Side-chain substitutions in a minibinder for a Savagea AraC family protein

The site on this target, an AraC family ligand binding domain-containing protein from Savagea, mixes nonpolar strand residues with polar and charged loops. A binder must cover the former without leaving the latter stripped of water and unpaired. All structures and changes in binding described here are computed, not measured.

Target sequence: MQKYHIPKQSKKVQAIIQSPPLHVMTVQLKEGEQLAKHQVGRHVLIIVREGRVIFEGESGTFPLTQDDVFHMHPDTPHSVTAVEDTQFFLIQYDE

Starting binder sequence: MTKEEQKRKIEELEEKIEAFLRKAKETGKYTEEEIRAAHAYDFERDYLLLLYLANGGDYELPQ

Predicted starting complex, target first:
Amino acid sequence: MQKYHIPKQSKKVQAIIQSPPLHVMTVQLKEGEQLAKHQVGRHVLIIVREGRVIFEGESGTFPLTQDDVFHMHPDTPHSVTAVEDTQFFLIQYDE
Amino acid sequence: MTKEEQKRKIEELEEKIEAFLRKAKETGKYTEEEIRAAHAYDFERDYLLLLYLANGGDYELPQ
Repeated sequence: MQKYHIPKQSKKVQAIIQSPPLHVMTVQLKEGEQLAKHQVGRHVLIIVREGRVIFEGESGTFPLTQDDVFHMHPDTPHSVTAVEDTQFFLIQYDE
Repeated sequence: MTKEEQKRKIEELEEKIEAFLRKAKETGKYTEEEIRAAHAYDFERDYLLLLYLANGGDYELPQ
């Protein structure tokens, strides 16, 4: 069992757990910042730590807060917009 | 590392991952060492991509 402490003023992208097939990162975006359209070849879970962020894809637009868990299947194109200062966990895993 | 260097490294890692997957599909064979290397390429690629995008980079999806 291991505990990972993540400071609130972390890097824009910080790798937390690198234990294949499980990867955990944090992403921090300031209000108005975006991640341009992209995709990854793994399952992705998004859990908002604080703030509000919008995930946009071909199937719709998904505003996320701390009340939400968001899942993307492998190879799902999406873009991300922070509507306020936001930090979220990005969890990647294989089947 | 500059944005251009990040983008070039991302593309290099994608080519390595594709080469591994193609070999595995064609031969039906791969070692634990090859799997471990492919996982490392995949992790590094995903990390660099997120960093590149978070710093305002544009990425063109494969066709």

The 63-residue binder meets the target through its second helix and the following loop. Each candidate derives from the parent, the best design so far, and substitutions always refer to the binder.

Candidate 1, Arg45→Asn + Leu50→Ile + Ala54→Ile, is predicted to be damaging. In the parent, Leu50 rests on target Val13, Met25 and Leu90, and Ala54 on target Lys12. Branching near the backbone may fit poorly here, but no reliable complex emerges to show it.

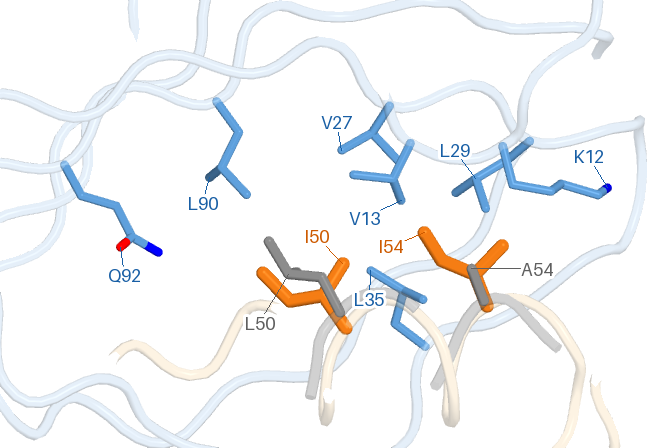
Ala54→Ile and Leu50→Ile near target Lys12, Val13 and Leu90, with old side chains gray, new ones orange and target residues blue. Dashes in these pictures mark polar contacts in a single prediction; the text counts only contacts that most of the models share.

Candidate 2, Arg45→Glu + Leu50→Phe + Asn55→Trp, gives weaker predicted binding. Binder residues 45 and 55 only graze the target in the parent, so crowding at position 50 is plausible, although the candidate's placement is uncertain.

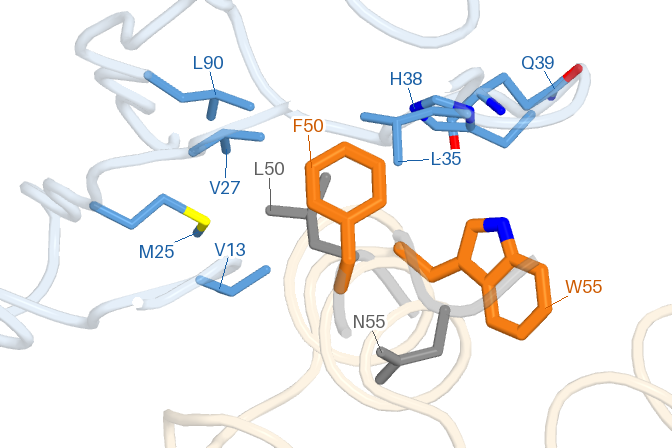
Leu50→Phe and Asn55→Trp with target Val13, Met25 and Leu90.

For candidate 3, Leu49→His + Asn55→Trp, predicted binding is weaker. A more polar ring replaces the leucine lying against target His38, but without a dependable structure the cause remains open.

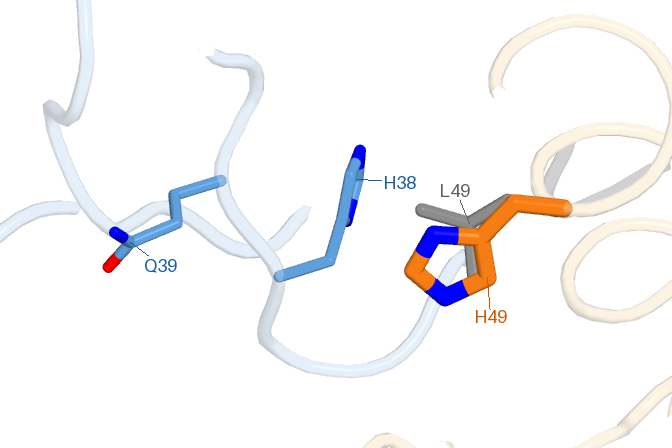
Leu49→His beside target His38 and Gln39.

Candidate 4, Leu53→Ile + Ala54→Leu, is predicted to be damaging. The parent's Leu53 fits against target Leu35, Ala36 and His38. Altered branching there, or bulk at 54, may disturb the fit; the modelled complex is too uncertain to tell.

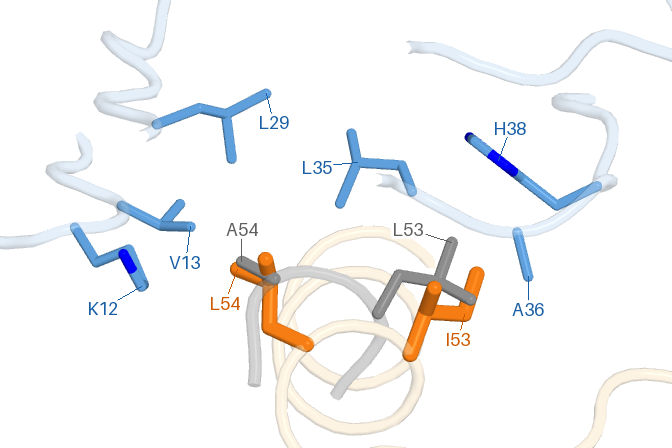
Leu53→Ile and Ala54→Leu near target Lys12, Leu35 and His38.

Candidate 5, Glu11→Lys + Asp46→Ser, is predicted to be advantageous and becomes the parent. Asp46 rests against target Gln92, whereas Ser46 hydrogen-bonds to it. Position 11, in the first helix, has no lasting target contact. The new bond may help, although Tyr47 loses target Ala15 and Ala54 loses its backbone hydrogen bond to target Lys12.

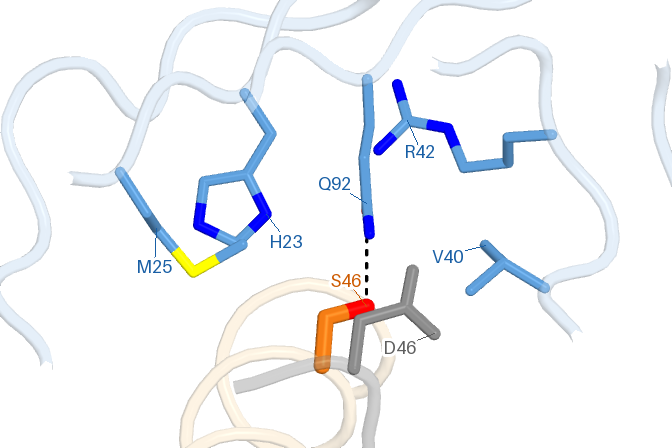
Asp46→Ser near target Arg42 and Gln92.

With candidate 6, Phe43→Trp + Tyr47→Trp, predicted binding is stronger, and both substitutions are kept. Phe43 touches target Gln18, Pro20 and His23; Trp43 leaves Gln18 but adds Pro21, Leu22, Arg42 and Gln92. Position 47 extends from target Val13 to Ala15, Gln18 and Met25. The larger rings probably cover the surface more fully. Binder Arg45 also gains a hydrogen bond to the target's Gln39 backbone.

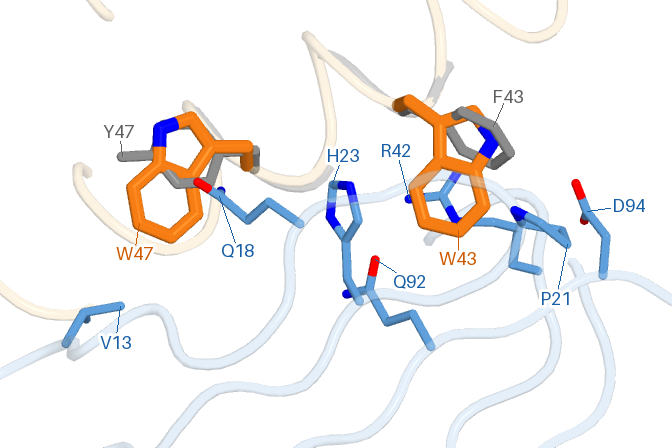
Phe43→Trp and Tyr47→Trp near target Val13, Gln18 and His23, with the old binder laid onto the new pose.

Candidate 7, Lys9→Arg + Ser46→Asp + Asp58→Lys, shows stronger predicted binding and is carried forward. Ser46 by now hydrogen-bonds to target Arg42; aspartate forms a salt bridge with it and a hydrogen bond to the target's Gly41 backbone. Trp43 gains target Asp94, while positions 9 and 58 make no persistent contact. Aspartate's return suggests that its value depends on the neighbouring tryptophans, though neither change at 46 is tested alone.

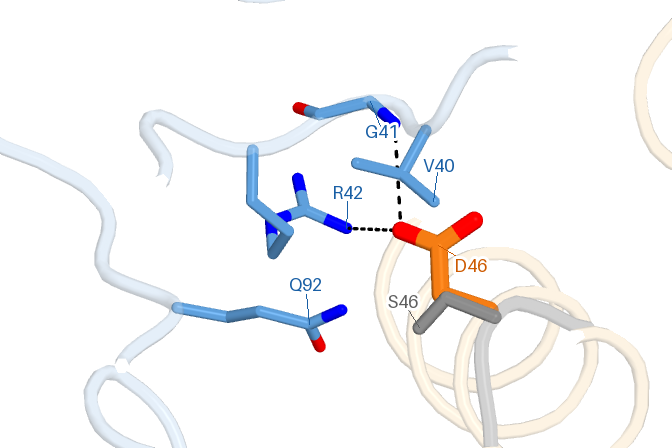
Ser46→Asp beside target Val40, Gly41 and Arg42.

Candidate 8, Trp43→Ile + Trp47→Tyr, is predicted to be severely damaging. Ile43 reaches only target Gln18, Pro20 and His23, and cannot replace the tryptophan's hydrogen bond to target Asp94. Tyr47 loses target Gln18, and Asp46 its bond to target Gly41, so smaller side chains appear to loosen nearby contacts too.

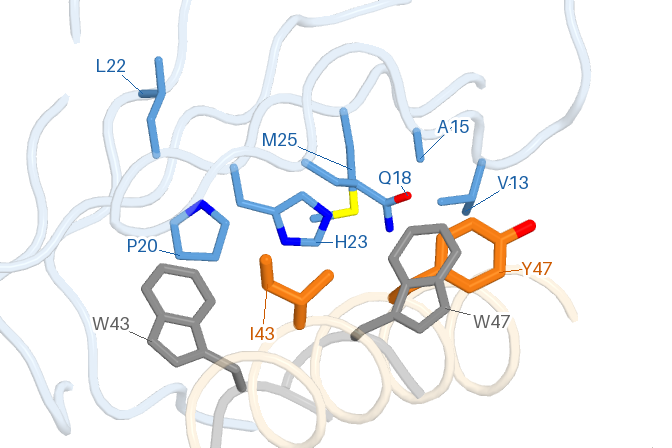
Trp43→Ile and Trp47→Tyr near target Gln18, Pro20 and Met25.

Candidate 9, Asp42→Ser + Ala54→Val, has stronger predicted binding and becomes the parent. Valine settles against target Lys12, Val13 and Leu35, which alanine scarcely reaches. Binder position 42 trades a salt bridge with target Arg42 for a hydrogen bond. Valine may fill a gap too small for the isoleucine and leucine tried earlier.

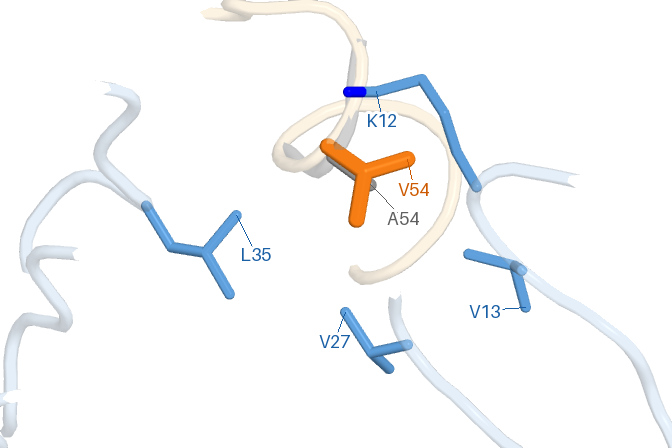
Ala54→Val among target Lys12, Val13 and Leu35.

In candidate 10, Leu49→Gln + Leu51→Lys, predicted binding is weaker. Gln49 stays on target His38 and adds a hydrogen bond to the Gln39 backbone, but binder Arg45 loses its own bond there. Lys51 gives up leucine's contact with target Val13, and Trp43 parts from target Asp94. The new bond seemingly cannot repay these losses.

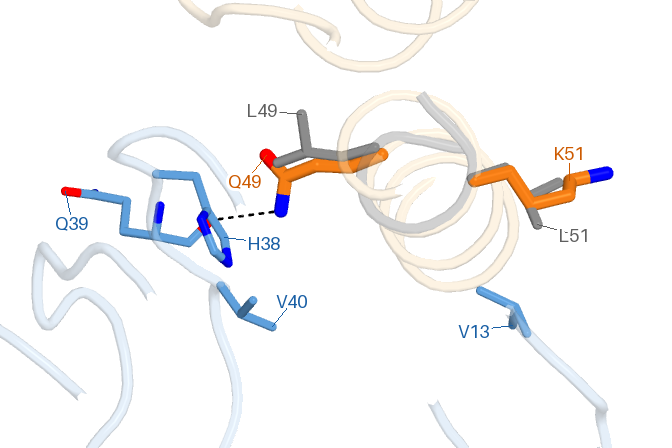
Leu49→Gln and Leu51→Lys with target Val13, His38 and Gln39.

Candidate 11, Trp43→Glu + Val54→Gln, gives much weaker predicted binding. No trustworthy arrangement is found. Both substitutions remove nonpolar surface that the parent uses, and glutamate would bring a negative charge near target Asp94.

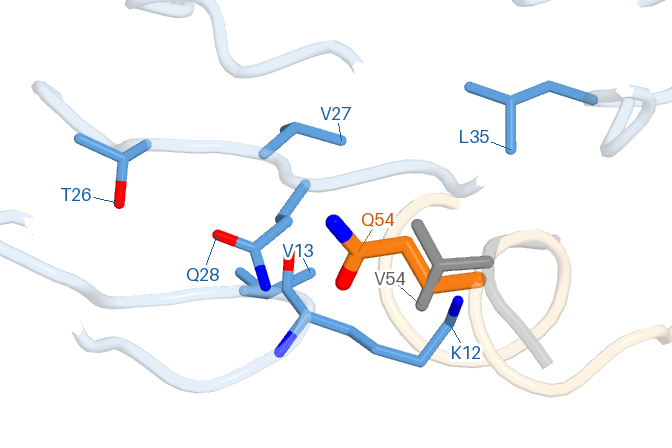
Val54→Gln near target Lys12, Val13 and Leu35, with the variant laid onto the parent's pose.

Candidate 12, Leu21→Lys + His39→Thr + Leu61→Tyr, is predicted to be advantageous, and all three are retained. In the binder's loop, Tyr61 keeps leucine's contacts with target Lys37, His38 and Gln39, drops Pro77, and hydrogen-bonds to Gln39 and the His38 backbone. These bonds are the likeliest explanation, since binder residue 21 has no stable contact and residue 39 only brushes the target.

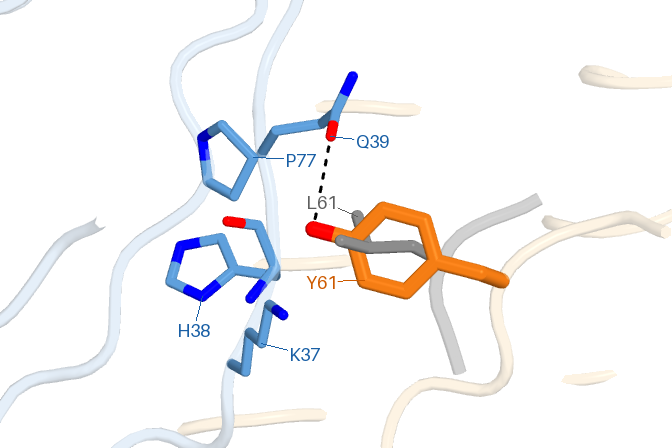
Leu61→Tyr beside target Lys37, His38 and Gln39.

For candidate 13, Ser42→Trp + Leu53→Ser, predicted binding is far weaker. The binder cannot be placed reliably. Serine is probably too short to cover target Leu35 and His38 as leucine does, and tryptophan may crowd target Arg42.

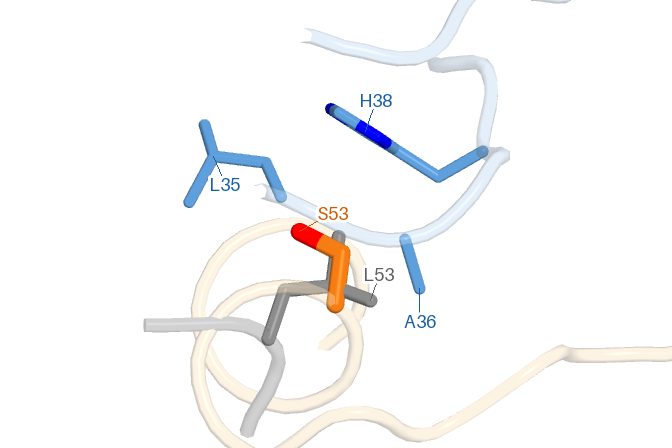
Leu53→Ser near target Leu35, Ala36 and His38.

Candidate 14, Trp43→Phe + Trp47→Tyr + Tyr61→Leu, is predicted to be highly damaging. Phe43 preserves most of the packing but lacks the ring NH to bond with target Asp94. Tyr47 loses target Val13, and Leu61 forfeits the hydrogen bonds to target His38 and Gln39. Similar coverage without the polar groups appears insufficient.

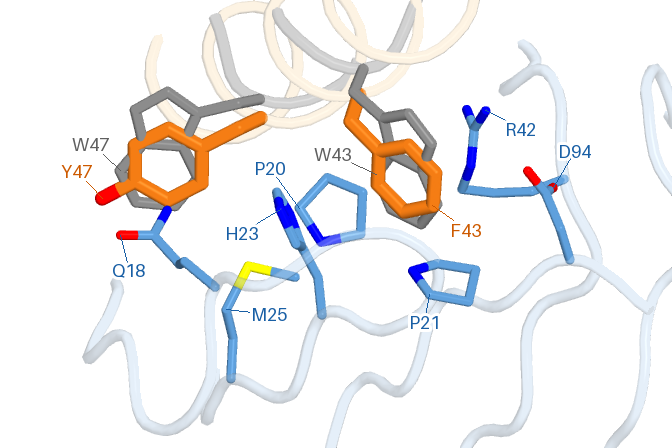
Trp43→Phe and Trp47→Tyr near target His23, Met25 and Asp94.

Candidate 15, Ser42→Phe + Trp43→Tyr + Leu53→Gln, shows much weaker predicted binding. Tyr43 still bonds to target Asp94 but covers less surface, and Gln53 exchanges some packing for hydrogen bonds to target His38 and the Ala36 backbone. Target Arg42 loses both its hydrogen bond with binder residue 42 and its salt bridge with Asp46. The added polar contacts apparently do not compensate.

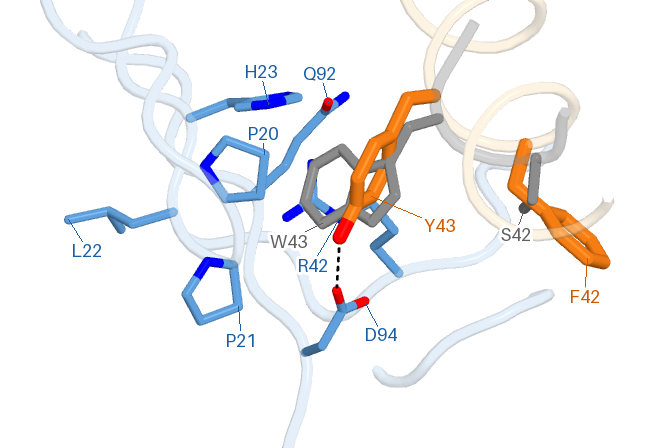
Trp43→Tyr and Ser42→Phe near target Pro20, Arg42 and Asp94.

With candidate 16, Ser42→Asp + Lys58→Asn + Tyr61→Leu, predicted binding is far weaker. Binder Asp42 regains its salt bridge with target Arg42, while Asp46 packs less against that arginine, and Asn58 loses a marginal contact with target Ala36. As in candidate 14, the hydrogen bonds of Tyr61 disappear, which implicates them without isolating their effect.

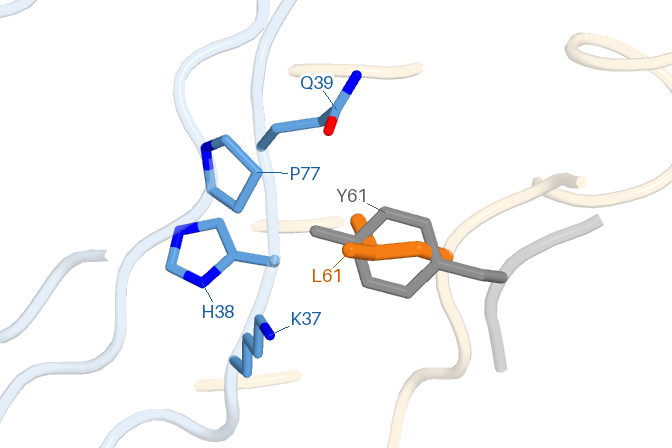
Tyr61→Leu beside target His38, Gln39 and Pro77.

Candidate 17, Leu53→Ala + Tyr61→Trp, is predicted to be damaging. Ala53 still touches target Leu35 and His38, but Trp61 leaves target Lys37 and His38 and bonds to Asp75. Trp43 and Arg45 lose their hydrogen bonds, and Arg45 approaches the like-charged target Arg42, suggesting an unfavorable shift of the interface.

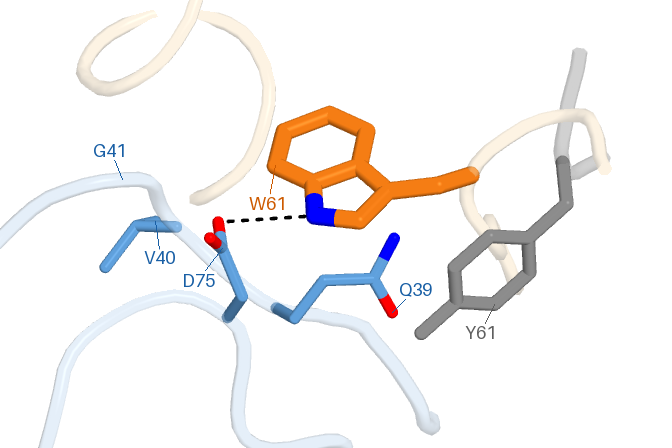
Tyr61→Trp near target Gln39, Val40 and Asp75, with the old binder laid onto the new pose.

The best design is candidate 12, with a confidently modelled interface and far stronger predicted binding than the starting binder. It carries Lys9→Arg + Glu11→Lys + Leu21→Lys + His39→Thr + Asp42→Ser + Phe43→Trp + Tyr47→Trp + Ala54→Val + Asp58→Lys + Leu61→Tyr.

Final binder sequence: MTKEEQKRRIKELEEKIEAFKRKAKETGKYTEEEIRAATAYSWERDWLLLLYLVNGGKYEYPQ

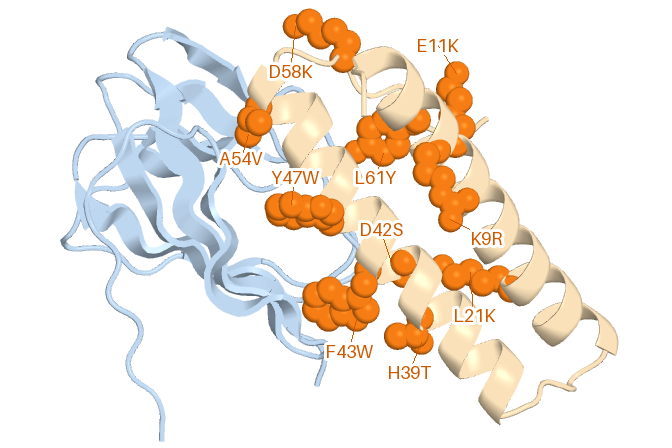
The final complex, with the target pale blue, the binder pale orange and side chains that differ from the start as orange spheres.

The predictions favor a helix with large aromatic side chains at 43 and 47: one tryptophan spanning target Pro20 to His23 and bonding to Asp94, the other covering target Val13, Gln18 and Met25. Leucines at 49, 50, 51 and 53 and a compact valine at 54 complete the binder's nonpolar face. Its preferred polar groups have defined partners, with Ser42 and Asp46 engaging target Arg42, Arg45 the target's Gln39 backbone, and Tyr61 target His38 and Gln39.

Because substitutions come in groups, each positional preference is an inference. With that limit, the predictions disfavor smaller residues in place of the tryptophans, bulky rings at 42, polar or reshaped replacements for the leucines, side chains larger than valine at 54, and leucine or tryptophan in place of Tyr61.